Scientist: The target is the DUF2187 domain-containing protein from Ligilactobacillus apodemi: MDKMEKRKVRRTEEKFEVSAEGKPYVKGTHVEFTYKRHKFTGIIEKQLRNSAIIVFDPEFADSYIALELKQRIVISYAKMKIIVA

The starting nanobody, numbered sequentially along its chain: QVQLVESGGGLVQAGDSLTLSCAASGRTDSIYRMGWFRQHPGKEREFVASIDWYNGRTYYADSVKGRFTISRDDVKNMVYLQMNSLKPEDTAVYYCAASNSGAPRPRESYVDYWGQGTQVTVSS

Predicted complex (target, then binder):
């Protein structure tokens, strides 16, 4: 008679908040960024605290790097700039 | 941050061959693509050939396909343009070019660094 009662771990789920640096980089914003010292452009898909998920622009979609990363990359807000059209 | 130095230009006769060289120095780990443009007197610079650094893919202008070959030595950061069957219309200043842009195709607008140019003159 050996029933182990598994203790349920309760964690306070930490709410994600975009940092002050990240606030201008809302979903849909066009950005220029550098990855492995090469320049790319893309659109913010999702904001994280200190970084964002970017989808490569169509003009870069056939780039070797974009194909290797399956069109999405996480870039720190410090390493991107908003493109003003 | 990247310096490009061309060499190998000169005066040759129609039908001759010539090899241009371009040495890259400085922050060469930023280079995505290197290539060659040329400028005829009084005309805009036009694309000749390029090579992608990651995969060695090459691109050529229609006017030089089958006659010119671009190659590289990625250990020495050198790019070469072998020009065969030269014609008087190939007379131009040839510029080495390098781009940091991750774009999949070469365009002059993506060029970040230019060499000084080397004259190629093909007499009939």
């Amino acid at each position: 008679m050996d029933k182990m009662e598994k203790r349920k771990v309760r964690r306070t789920e930490e709410k994600f908040e975009v940092s002050a640096e990240g606030k201008p980089y809302v979903k849909g914003t066009h950005v220029e960024f550098t990855y492995k010292r090469h320049k790319f452009t893309g659109i913010i898909e999702k904001q994280l605290r200190n970084s964002a998920i970017i989808v490569f622009d169509p003009e870069f979609a056939d780039s070797y790097i974009a194909l290797e990363l399956k069109q999405r990359i996480v870039i720190s807000y410090a390493k991107m700039k908003i493109i003003v059209a | 941050q990247v310096q490009l130095v061309e060499s190998g230009g000169g005066l040759v006769q129609a039908g001759d061959s010539l090899t241009l060289s371009c040495a890259a120095s400085g922050r060469t780990d930023s280079i995505y693509r290197m290539g060659w443009f040329r400028q005829h007197p009084g005309k805009e610079r036009e694309f000749v050939a390029s090579i992608d650094w990651y995969n060695g893919r090459t691109y050529y202008a229609d006017s030089v396909k089958g006659r010119f070959t671009i190659s590289r030595d990625d250990v020495k950061n050198m790019v070469y343009l072998q020009m065969n069957s030269l014609k008087p219309e190939d007379t131009a200043v040839y510029y080495c070019a390098a781009s940091n842009s991750g774009a999949p195709r070469p365009r002059e607008s993506y060029v970040d660094y230019w060499g000084q140019g080397t004259q190629v003159t093909v007499s009939s």

Colleague: Every structure and outcome here is a computed prediction, with no binding measurements behind it.

Scientist: What's the verdict on Ser30→Asp in the binder's CDR1: tighter, looser, or the same?

Colleague: Looser, by prediction. The swap adds a negative charge, but neither design settles into a dependable position on the target, so contacts can't explain the drop. The starting design remains the baseline.

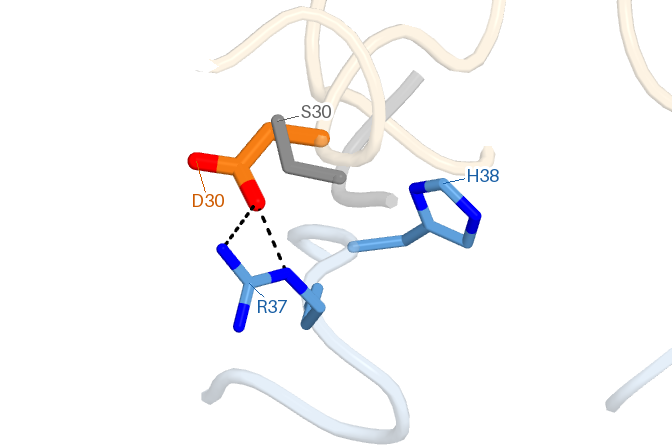
Ser30→Asp near target Arg37 and His38, with the old side chain gray, the new one orange and target residues blue. Each close-up shows one of several predicted models, with close polar atoms joined by dashes; the text follows the consensus of the predictions, so the two can differ.

Scientist: Does Tyr32→Phe/Ser101→Thr make the binder stickier?

Colleague: No, it's predicted to be less sticky. CDR1 loses a hydroxyl and CDR3 gains a methyl group. The placement stays uncertain, and neither swap is kept.

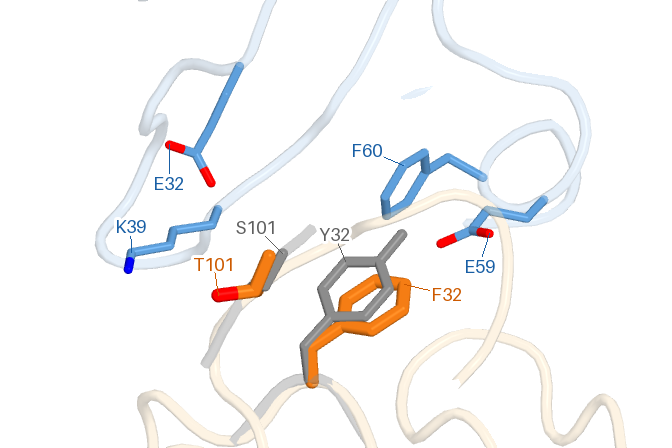
Tyr32→Phe/Ser101→Thr with target Glu32, Lys39, Glu59 and Phe60, the old binder overlaid on the new pose.

Scientist: How does Tyr32→Phe/Tyr54→Phe/Gly102→Ala change binding?

Colleague: It erodes predicted binding. The rings in CDR1 and CDR2 lose their hydroxyls, and alanine restricts the CDR3 backbone. With no reliable pose, I can't say which matters.

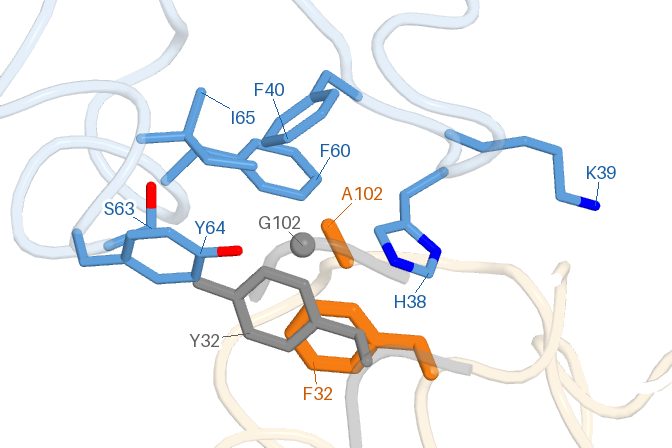
Gly102→Ala and Tyr32→Phe with target residues including His38, Lys39, Phe40 and Phe60.

Scientist: Is Tyr32→Gln/Tyr54→Val tighter, looser, or the same?

Colleague: Looser, as modelled. Two aromatic rings give way to a polar amide and a small branched group, and the variant still has no clear docking position.

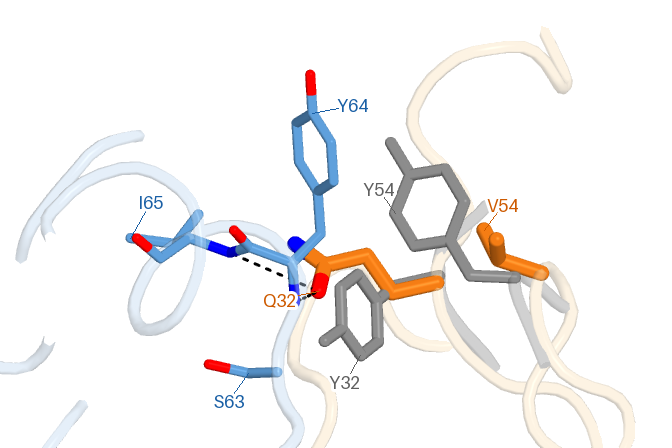
Tyr32→Gln/Tyr54→Val with target Ser63, Tyr64 and Ile65, the old binder overlaid on the new pose.

Scientist: Is the binder stickier with Tyr32→Pro/Gly102→Asn/Tyr110→Thr?

Colleague: No, it's expected to be less sticky. Proline constrains CDR1, while CDR3 loses a flexible glycine and a ring. Any of these could alter loop shape, but the pose is too uncertain to tell.

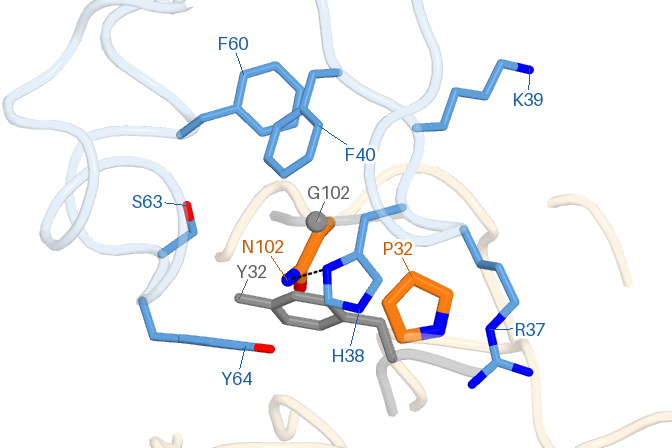
Gly102→Asn and Tyr32→Pro with target residues including Arg37, His38, Lys39 and Phe60.

Scientist: What does Tyr54→Phe/Ala103→Gly do to binding?

Colleague: It weakens computed binding. The pair trims a hydroxyl from CDR2 and a methyl from CDR3, again without a trustworthy interface to interpret. The baseline is unchanged.

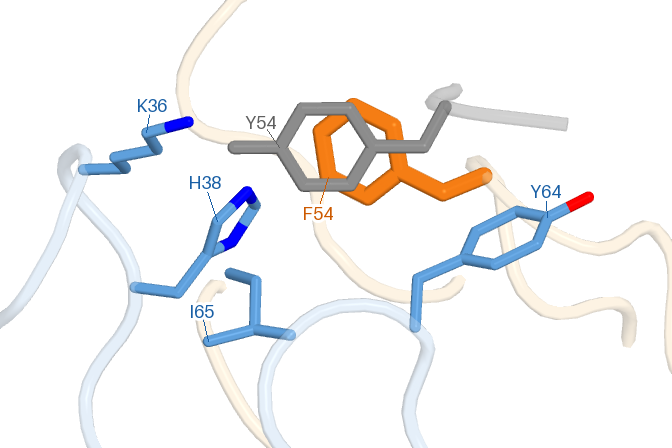
Tyr54→Phe with target Lys36, His38, Tyr64 and Ile65.

Scientist: And your verdict on Tyr110→Arg?

Colleague: About the same predicted binding. A long, positive side chain replaces the ring in CDR3 without resolving where the binder sits. It isn't carried forward.

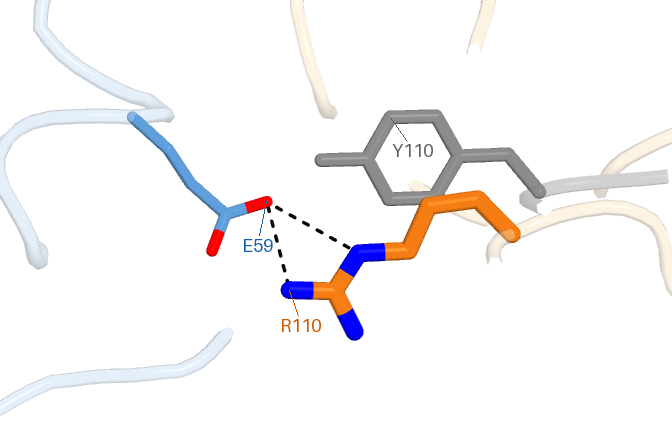
Tyr110→Arg with target Glu59.

Scientist: Does Tyr110→Ile make it stickier?

Colleague: No, less sticky in the prediction. Unlike tyrosine and arginine, isoleucine has no side-chain hydrogen-bond donor. That might matter, though it's only a guess while the placement is unresolved.

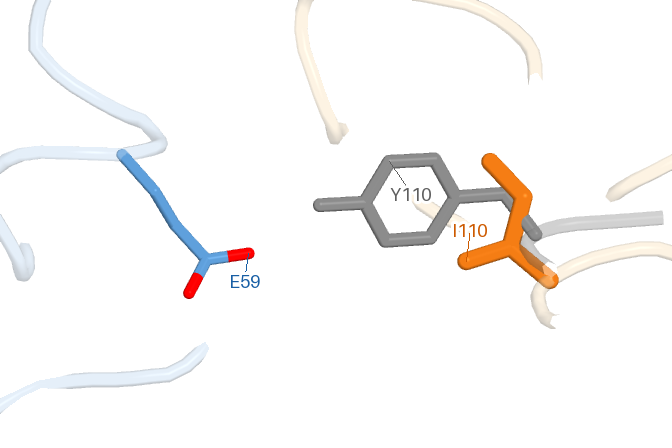
Tyr110→Ile with target Glu59.

Scientist: How does Ser30→Asp/Tyr54→Gln/Tyr110→His affect binding?

Colleague: It boosts predicted binding, and a credible pose appears. Binder His110 hydrogen-bonds to Glu59, on a target helix. Binder Gln54 only grazes target Lys36, Arg37, His38 and Tyr64, and Asp30 makes no consistent contact. The swaps share the credit, although the Asp30 swap alone hurt the starting design. This variant becomes the baseline.

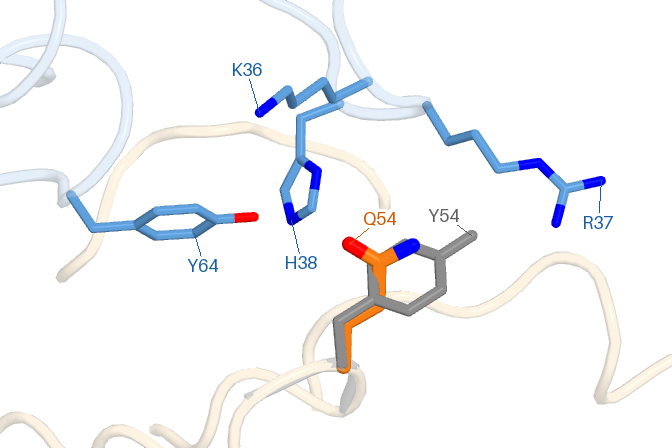
Tyr54→Gln with target Lys36, Arg37, His38 and Tyr64, the old binder overlaid on the new pose.

Scientist: Tighter, looser, or the same with Asp52→Leu/Ala103→Ser/His110→Asn?

Colleague: Far looser, by prediction. In the baseline, binder Asp52 in CDR2 hydrogen-bonds to target His38, Ala103 rests against target Glu59 and Phe60, and His110 bonds to Glu59. Leucine's side chain can't hydrogen-bond, serine makes a small nonpolar contact polar, and asparagine has less reach. The pose becomes unreliable, perhaps because several supports are disturbed at once.

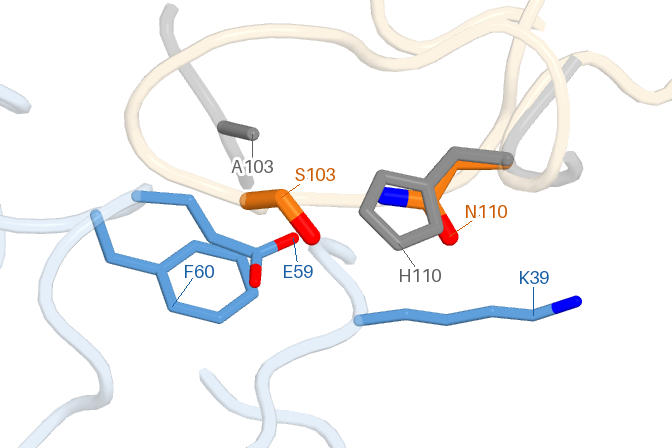
Ala103→Ser/His110→Asn with target Lys39, Glu59 and Phe60, the variant overlaid on the earlier design's pose.

Scientist: Is it any stickier with Arg57→His?

Colleague: No, it's modelled as about equally sticky. Either side chain at this CDR2 position lies against target Tyr64, suggesting that arginine's charge isn't essential there. Binder Ala103 loses its contact with target Glu59 at no evident cost. Arg57 stays.

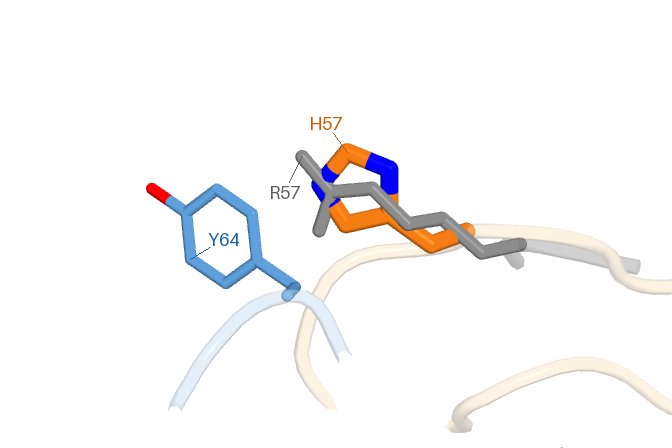
Arg57→His with target Tyr64.

Scientist: How does Asn55→Asp/His110→Tyr change binding?

Colleague: It leaves predicted binding about as it is. Binder residue 55, in CDR2, only brushes target Tyr64 in either form. Tyr110 keeps the hydrogen bond to target Glu59, so a hydroxyl can apparently stand in for histidine's donor. Binder Gln54 now touches and hydrogen-bonds to target His38, but extra contacts needn't mean a better design. The baseline holds.

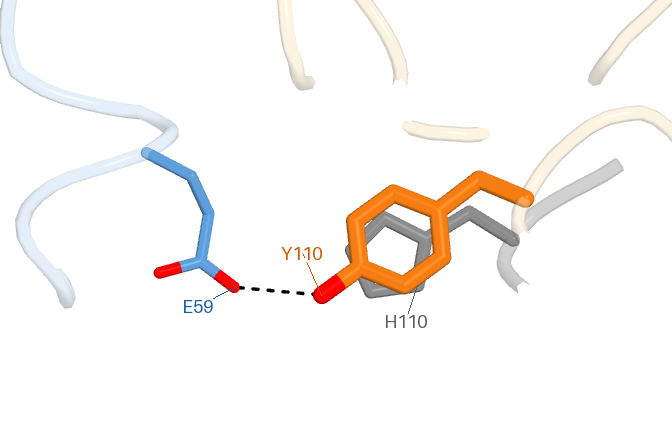
His110→Tyr with target Glu59.

Scientist: What's the call on Asp52→Asn/Tyr59→Thr?

Colleague: Much looser predicted binding, with no dependable pose. Binder Asp52 had been hydrogen-bonding to target His38, while binder Tyr59, also in CDR2, skimmed target Asp62, Ser63 and Tyr64. Asparagine keeps aspartate's shape but drops its charge. Both variants that replace Asp52 fare badly, so I suspect it helps hold this pose, but neither changes it alone.

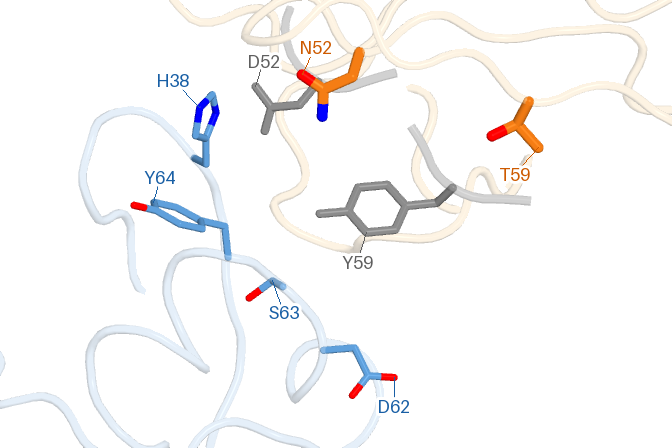
Asp52→Asn/Tyr59→Thr with target His38, Asp62, Ser63 and Tyr64.

Scientist: Does Ser101→Trp make the binder stickier?

Colleague: Yes, it's predicted to be stickier. The small CDR3 serine hardly reached target His38, Lys39 and Phe60. Tryptophan spreads across the target's strand residues Glu32, Lys39, Phe40 and Thr41, along with helical Phe60. Its broad ring probably covers aromatic surface and the carbon-rich stems of charged side chains that serine left exposed.

Binder His110 also gains packing against target Glu59, while Ala103 loses it. Binder Asp52 loses its bond to target His38, so that bond seems dispensable here. This single swap earns the credit and joins the baseline.

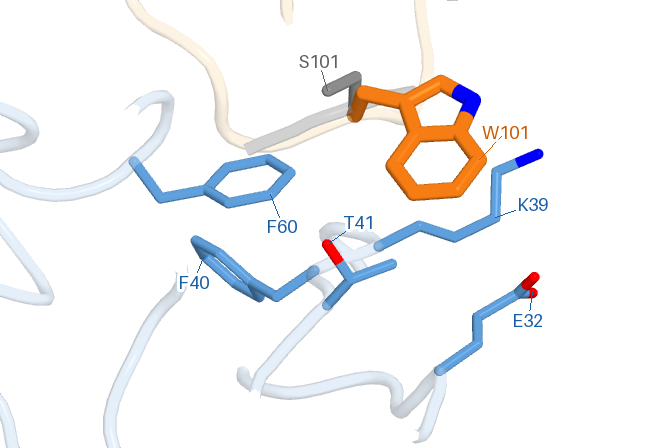
Ser101→Trp with target Glu32, Lys39, Phe40, Thr41 and Phe60.

Scientist: What does Asp30→Ser/His110→Tyr do to binding?

Colleague: It strengthens computed binding. In the baseline, binder Asp30 now forms a salt bridge with target Arg37; serine trades that for a backbone hydrogen bond to target His38. Tyr110 keeps histidine's bond and packing with target Glu59 and extends to Phe60, plausibly because its ring is larger. Binder Tyr32 loses contact with target Arg37, as does binder Arg57 with target Tyr64.

Tyr110 brought no net gain when paired with Asp55, so its partner or the arrival of Trp101 may matter. Both swaps restore starting residues, and both enter the baseline.

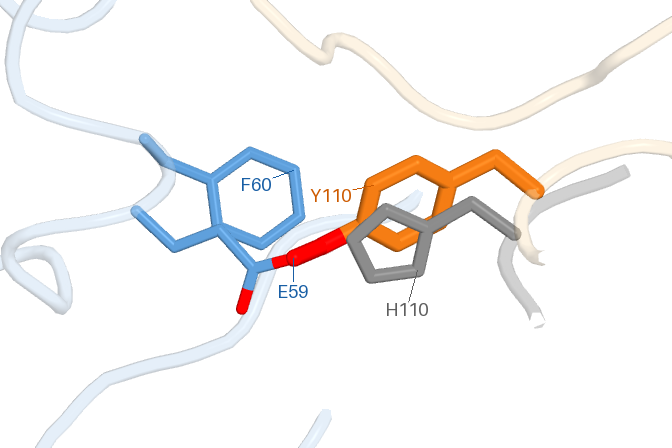
His110→Tyr with target Glu59 and Phe60.

Scientist: Is Asp29→Phe/Gln54→Ile tighter, looser, or the same?

Colleague: About the same, as predicted. Binder Asp29 in CDR1 lay against target Arg37 and formed a salt bridge with it, whereas phenylalanine finds no lasting partner. Gln54 had no stable contact in this baseline, and isoleucine settles against the hydrophobic target residues Tyr64 and Ile65.

Binder Ile31 gains a backbone hydrogen bond to target His38, and binder Trp53 takes over from Tyr32 in touching that histidine. Binder Asp112 loses its salt bridge to target Lys39. The gains and losses may simply cancel, and neither swap is kept.

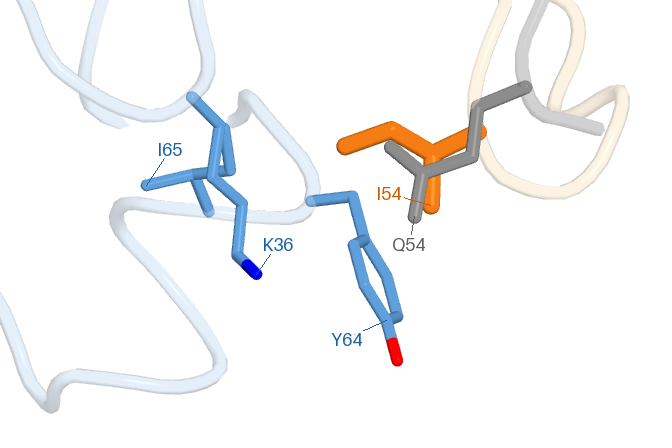
Gln54→Ile with target Lys36, Tyr64 and Ile65.

Scientist: Does Ser30→Tyr/Ala103→Leu make it stickier?

Colleague: Yes, stickier by prediction. Binder residue 30 gives up the backbone bond to target His38 and instead lies against target Arg37, whose flat, charged end is a natural partner for an aromatic ring. Ala103 touched only target Phe60, while the longer leucine reaches Glu59 too. Binder Gln54 also comes to rest on target His38. Larger side chains probably fill out the interface, though I can't separate their contributions. Both are kept.

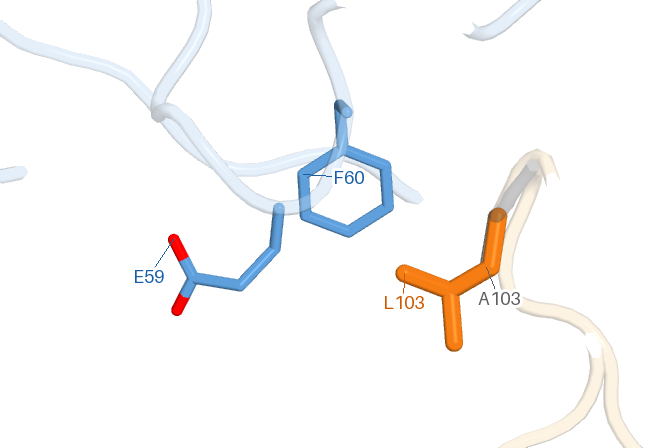
Ala103→Leu with target Glu59 and Phe60.

Scientist: Which design comes out best overall?

Colleague: That last variant, which is predicted to bind far better than the start and has a confidently modelled interface. Its net changes are Ser30→Tyr/Tyr54→Gln/Ser101→Trp/Ala103→Leu.

Its sequence is: QVQLVESGGGLVQAGDSLTLSCAASGRTDYIYRMGWFRQHPGKEREFVASIDWQNGRTYYADSVKGRFTISRDDVKNMVYLQMNSLKPEDTAVYYCAASNWGLPRPRESYVDYWGQGTQVTVSS

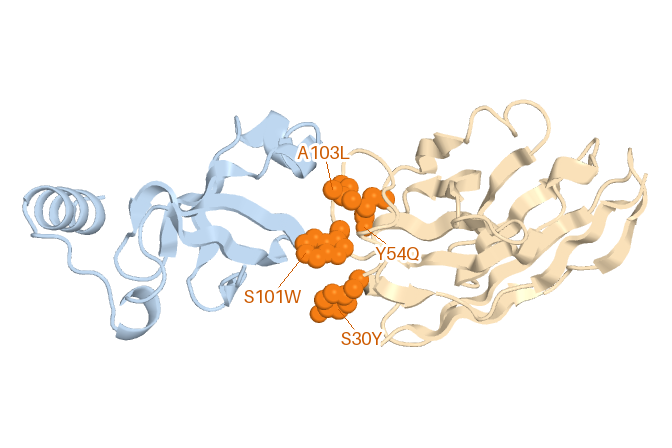
The whole final complex, with the target pale blue, the binder pale orange and side chains that differ from the start as orange spheres.

Scientist: So what does this target want from a binder?

Colleague: The predictions favor a CDR3 that covers the target's strands and neighboring helix. The clearest preference is a large aromatic at binder position 101, lying across target Glu32, Lys39, Phe40, Thr41 and Phe60. On either side, binder Asn100 and Gly102 pair their backbones with that of target Lys39.

At the helix, they favor a hydrophobic residue such as leucine at binder position 103, and a hydrogen-bond donor at 110 for target Glu59, with tyrosine also reaching Phe60. Binder Pro104 sits against the target's loop residues Asp62 and Ser63.

Around that core, the acidic binder residues Asp29 and Asp112 pair with target Arg37 and Lys39, respectively. Binder Tyr30 covers Arg37, while Tyr32 and Gln54 meet target His38. These roles come from the modelled complex and weren't tested singly.

The predictions argue against isoleucine at binder position 110. They also suggest caution about replacing Tyr32 or Asp52, or altering Gly102, though that evidence comes only from combined swaps. Finally, they show no reward for adding hydrophobic contact near target Tyr64 when the salt bridges are lost in exchange.